The target is a tetratricopeptide repeat family protein from Rickettsia, with the sequence MNNEEKFAYAAYLGRIGWYYRTWSDPKKAIEYDTKAKQVFDEVKGYDSIKCNVVFGSAISNIQLGNLEEAEKNIQMMEDMFNQNLVDQTDIATIYYAKAKLFNI

Its binding site is formed by helices and their connecting loops. The binder is a nanobody, whose starting sequence is QVQLVESGGALVQPGGSLRLSCAASGFLVEYYNSRWYRQAPGKEREWVAGMAISGIVKSYEDSVKGRFTISRDDARNTVYLQMNSLKPEDTAVYYCNVTDNKEYWGQGTQVTVSS

Residues are numbered sequentially along each chain, not by an antibody scheme. The site offers aromatic side chains (W18, F55, Y96), a basic R15, a stretch containing S48, I49 and N52, and a polar, acidic patch of D87, T89 and D90. The nanobody meets it mainly through the binding loops CDR1 and CDR2. All structures here are models, and every effect on binding is computed from them, not measured. Each variant is built on and compared with the parent sequence, meaning the best design up to that point.

The first variant, G50S, adds a small polar side chain in CDR2, where the glycine only grazes target T89. The change is predicted to be beneficial and is carried forward. The serine itself makes little more contact, but binder R35 gains a hydrogen bond to target T89, and binder E30 now lies against target R15. The benefit may therefore be indirect, arising from how other binder residues are positioned.

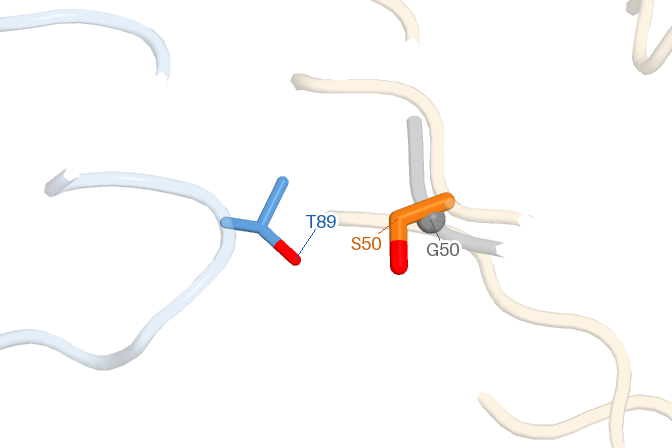
G50S is shown beside target T89, with the old side chain in gray, the new one in orange and the target's residues in blue. The close-ups each come from a single predicted structure, whose polar contacts are dashed; the text goes by what most predictions agree on, which may be fewer bonds.

In I56P/T99N, the isoleucine being replaced rests against target W18 and Y96, while the CDR3 threonine just reaches target D87. Computed binding goes down sharply, and the parent sequence stands. P56 keeps only target Y96, and N99 has no stable partner. Although new contacts appear elsewhere, several are lost, including that of binder S54 with target F55. Proline probably cannot span both aromatic rings as isoleucine does, though the two changes are not separated.

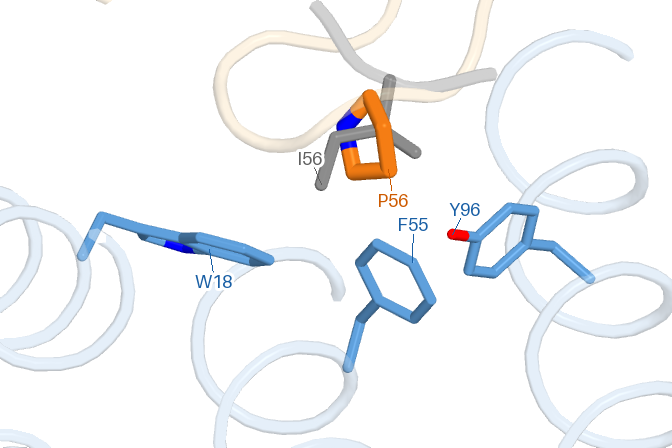
I56P is shown with target W18, F55 and Y96.

Y31E/V57L alters a CDR1 tyrosine lying across target F7, A11, R15 and I49, and a CDR2 valine seated on target A92, T93 and Y96. The predicted loss is large, and the variant is set aside. No reliable bound arrangement emerges, so there are no new contacts to interpret. A charge on a largely hydrophobic surface, or a longer side chain in the valine's place, could be responsible.

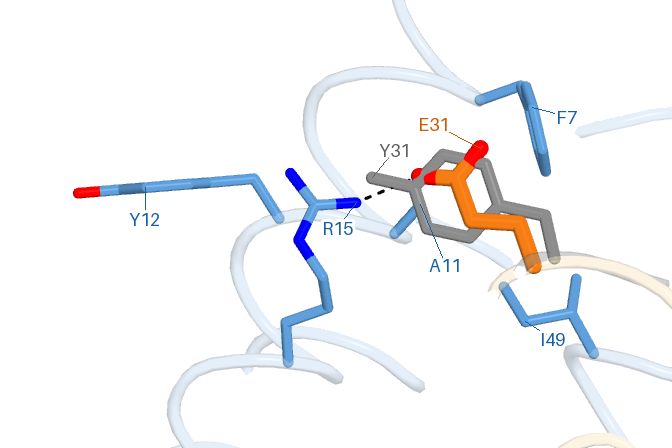
Y31E is shown with target F7, A11, R15 and I49.

Y31P changes the same tyrosine alone, again starting from its contacts with target F7, A11, R15 and I49. This variant underperforms in silico and is not kept. Proline still meets target F7 and I49 but no longer A11 or R15, which suggests that the reach of the aromatic ring helps to cover this surface.

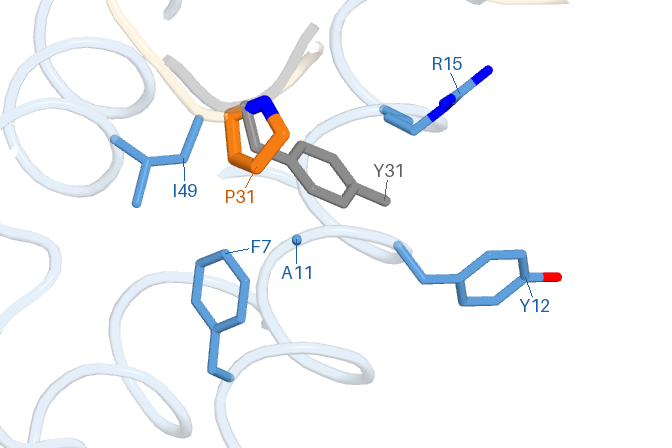
Y31P is shown against target F7, A11, R15 and I49.

R35K/S59I exchanges an arginine that forms a salt bridge with target D87 and a hydrogen bond with target T89, together with a CDR2 serine that skims target A92. Computed binding goes up, and both changes enter the parent sequence. K35 preserves the salt bridge, binder S50 takes over hydrogen bonding to target T89, and I59 settles against target Q88 and A92. Added packing with the charge pair intact is a plausible explanation, but neither change can be credited alone.

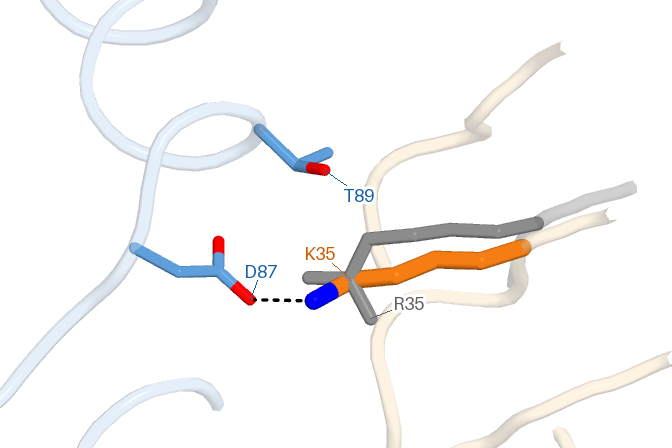
R35K is shown with target D87 and T89.

N33Y/D100S involves two loops. In CDR1, N33 hydrogen bonds to target S48, D87 and D90 and touches T89. In CDR3, D100 contacts target Y46 and S48 and bonds to the backbone of target D47 and S48, close to the negative charge of D47. The result is a predicted gain, and the pair is retained. Y33 keeps hydrogen bonds to target S48 and D90 while pressing against both, as well as D87 and T89. S100 makes only marginal contact, and binder Y31, S50 and I59 lose interactions with target F7, T89 and A92, respectively. The ring may fill the polar patch more completely, and removing the aspartate may relieve charge repulsion.

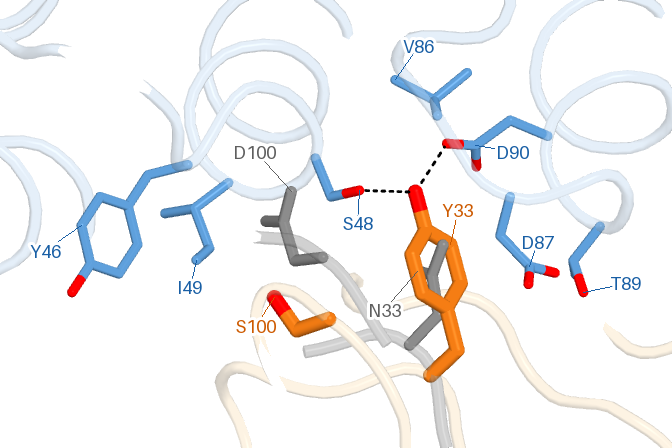
N33Y/D100S is shown with target Y46, S48, D87, T89 and D90.

V57T swaps a methyl group for a hydroxyl on the valine that contacts target A92, T93 and Y96. It is predicted to be neutral, so the valine stays. Threonine holds the same contacts and adds a hydrogen bond to target T93. Its similar shape seems sufficient, and the new bond perhaps only repays the cost of taking a hydroxyl out of water.

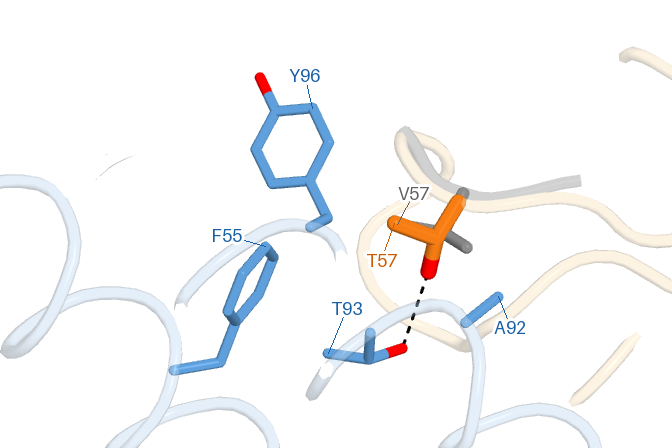
V57T is shown with target F55, A92, T93 and Y96.

Y33N/I59S restores two starting residues, replacing the tyrosine bonded to target S48 and D90 and the isoleucine that now leans on target T89. The variant is predicted to be strongly deleterious and is dropped. N33 bonds to target D87 and D90 but lacks the ring's broad packing, and S59 scarcely reaches target A92. The smaller side chains probably leave this region less well covered, although this pair cannot apportion the loss.

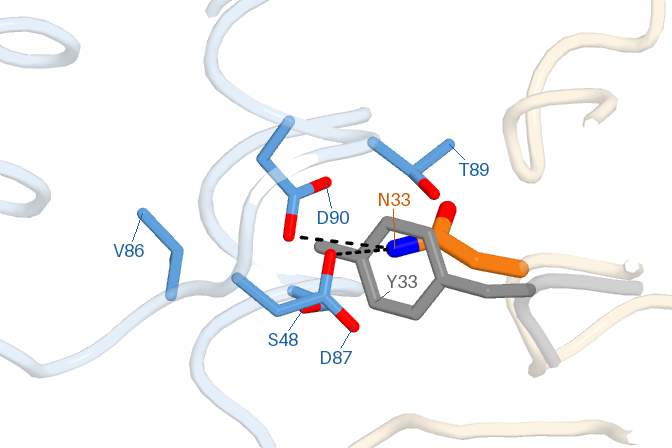
Y33N, from Y33N/I59S, is shown with target S48, D87, T89 and D90.

A52G/S54T lies within CDR2. The alanine brushes target T89, D90 and T93, while the serine sits against target W18 and F55 and makes a backbone hydrogen bond to target N52. A large predicted loss follows, leaving the parent sequence as it is. T54 still contacts both rings but loses the hydrogen bond, and G52 only grazes target T89. A branched threonine or a more flexible glycine could shift the loop's backbone out of position.

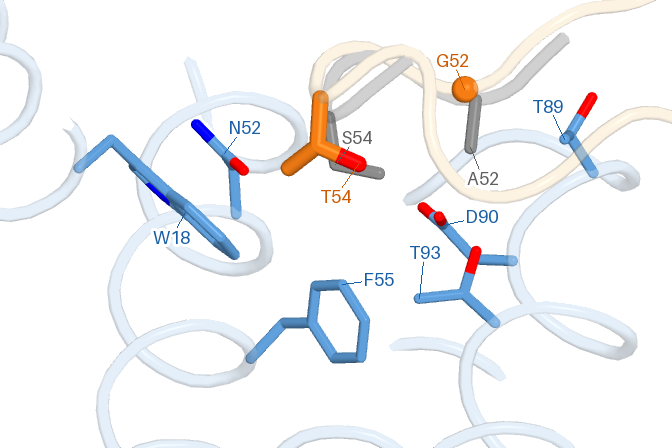
A52G/S54T is shown with target W18, N52, F55, T89, D90 and T93.

Y33N, now made alone, replaces the tyrosine that covers target S48, D87, T89 and D90. Computed binding falls steeply, and the tyrosine is kept. Asparagine hydrogen bonds to target S48, D87 and D90, yet packs only against T89. This variant isolates the value of Y33 in the parent sequence, and implies that hydrogen bonds alone do not substitute for the surface its ring covers.

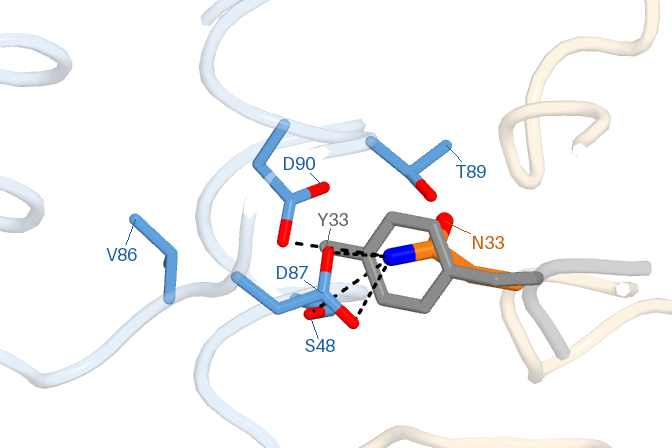
The single change Y33N is shown with target S48, D87, T89 and D90.

I59L/T99I replaces the isoleucine on target T89 and the threonine at the fringe of target D87. It underperforms by a wide margin in silico and is discarded. L59 touches target T89 and A92, I99 makes no lasting contact, and binder Y33 loses its packing against target T89. That disturbance may contribute, but the contacts do not readily explain so large an effect.

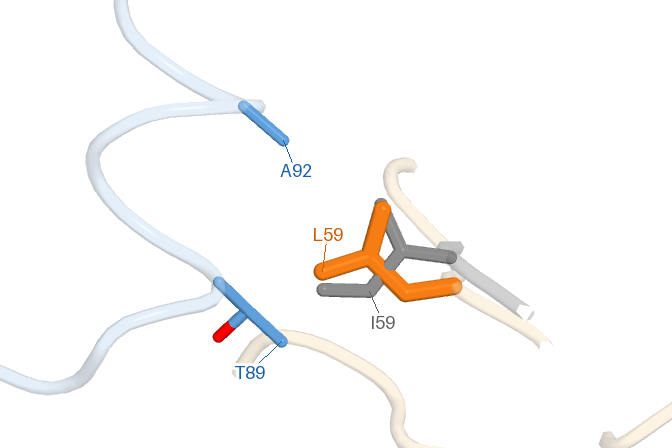
I59L is shown with target T89 and A92.

Y33F/T99P removes the hydroxyl from the tyrosine that bonds to target S48 and D90, and substitutes the threonine lightly touching target D87. The pair is predicted to be highly deleterious and is not adopted. The binder can no longer be placed on the target with confidence. Phenylalanine cannot make the hydroxyl's hydrogen bonds, and proline may distort the base of CDR3; either could account for the result.

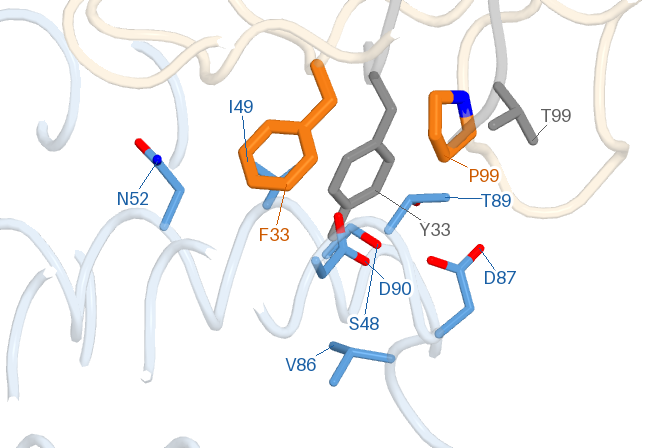
Y33F/T99P is shown with target S48, D87, T89 and D90.

S54G/I59L changes the serine lying against target W18 and F55, along with the isoleucine on target T89. Computed binding goes down markedly, so neither change is kept. G54 retains the backbone bond to target N52 but loses both aromatic contacts, while L59 again meets target T89 and A92. The missing serine side chain is a plausible cause, although I59L also appears in an earlier large loss and may share responsibility.

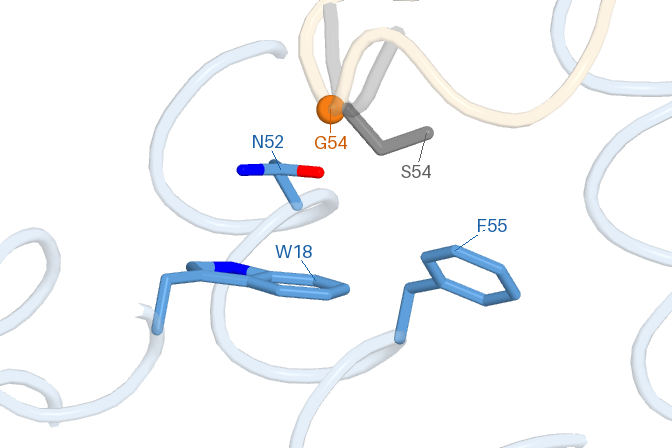
S54G is shown with target W18, N52 and F55.

L28F/N101G concerns a CDR1 leucine that just reaches target R15 and a CDR3 asparagine resting on target Y46. The outcome is a predicted loss, and the parent sequence is unchanged. Neither new residue holds a steady contact with the target. Glycine has no side chain to offer target Y46, which may explain the decline, though an effect of F28 on its own loop cannot be excluded.

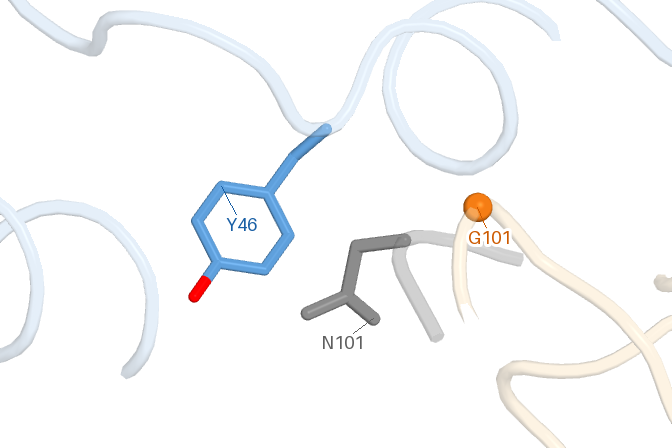
N101G is shown with target Y46.

In Y31N/S54T, the outgoing tyrosine contacts target A11 and I49, and the outgoing serine engages target W18, F55 and N52. The variant greatly underperforms in silico and is rejected. N31 keeps only target I49, and T54 again lacks the backbone bond to target N52. Since both variants containing S54T lose this bond, threonine may fit poorly here, while the smaller residue at binder position 31 probably adds its own cost.

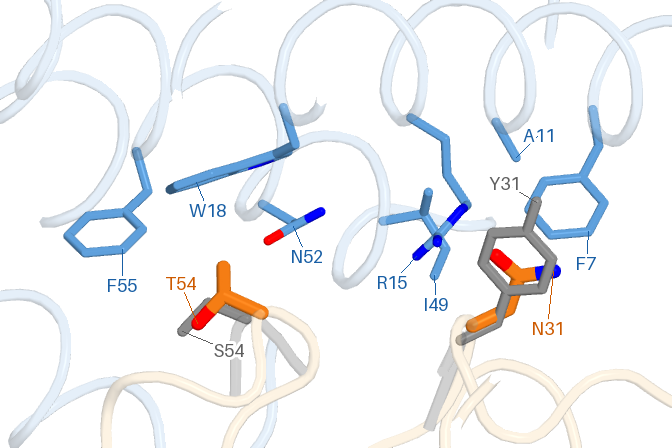
Y31N/S54T is shown with target A11, W18, I49, N52 and F55.

L28N/S100G replaces the leucine that grazes target R15 and the serine that skims target S48 and I49. Computed binding is essentially unchanged, and the parent sequence is retained. Neither N28 nor G100 contacts the target consistently, suggesting that the side chains they replace contribute little at the interface.

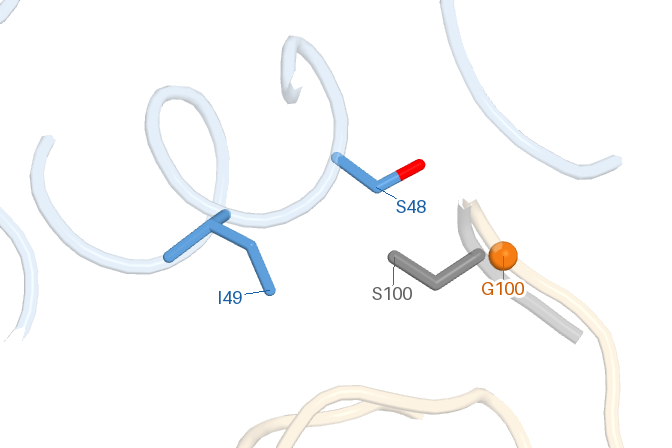
S100G is shown with target S48 and I49.

I53P/S100F changes a CDR2 isoleucine nestled against target S48, I49 and N52, and the CDR3 serine bordering target S48 and I49. The predicted loss is large, and the variant is not carried forward. Its modelled complex is too uncertain for contacts to be assigned. Proline may remove packing and strain CDR2, or phenylalanine may crowd the same stretch of the target.

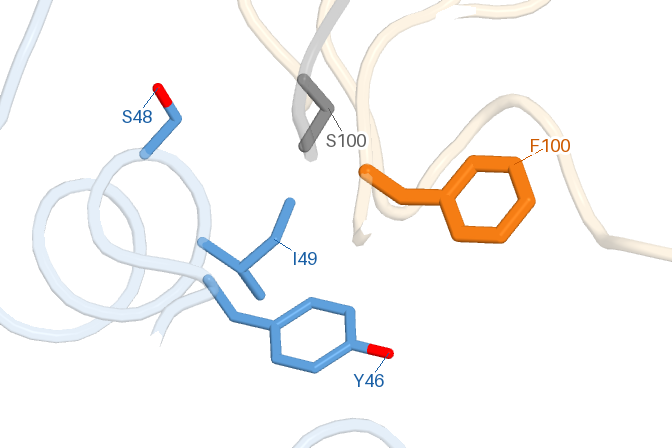
S100F is shown with target Y46, S48 and I49.

The best design overall carries N33Y/R35K/G50S/S59I/D100S. It far outperforms the starting nanobody in silico, and its interface is predicted with confidence. Its sequence is QVQLVESGGALVQPGGSLRLSCAASGFLVEYYYSKWYRQAPGKEREWVASMAISGIVKIYEDSVKGRFTISRDDARNTVYLQMNSLKPEDTAVYYCNVTSNKEYWGQGTQVTVSS

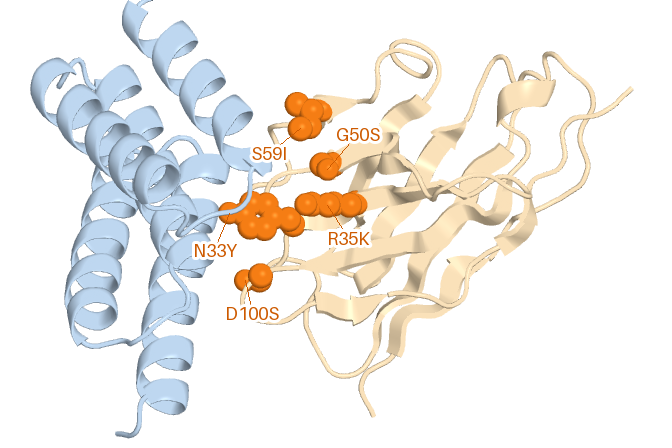
The final complex is shown with the target in pale blue, the binder in pale orange and the side chains that differ from the start as orange spheres.

The predictions favor a binder that covers the target's acidic patch with both packing and polar contacts. The clearest preference is for tyrosine at binder position 33, which hydrogen bonds to target S48 and D90 while lying across D87 and T89. Around it, the favored design places a positive side chain at 35 to pair with target D87, and serine at 50 and isoleucine at 59 against target T89. Elsewhere in CDR1, E30 pairs with target R15, and an aromatic ring at 31 covers target A11 and I49.

In CDR2, the models favor hydrophobic side chains at 53, against target I49, and at 56, against target W18 and Y96. Serine at 54 combines aromatic contacts with a backbone bond to target N52, and position 57 accepts valine or threonine. CDR3 contributes less contact, with N101 on target Y46 and a small, uncharged residue sufficing at 100. The predictions argue against shrinking binder Y31 or Y33 and against introducing proline into these loops. They also discourage replacing binder S54, I59 or T99, though that evidence comes only from paired changes.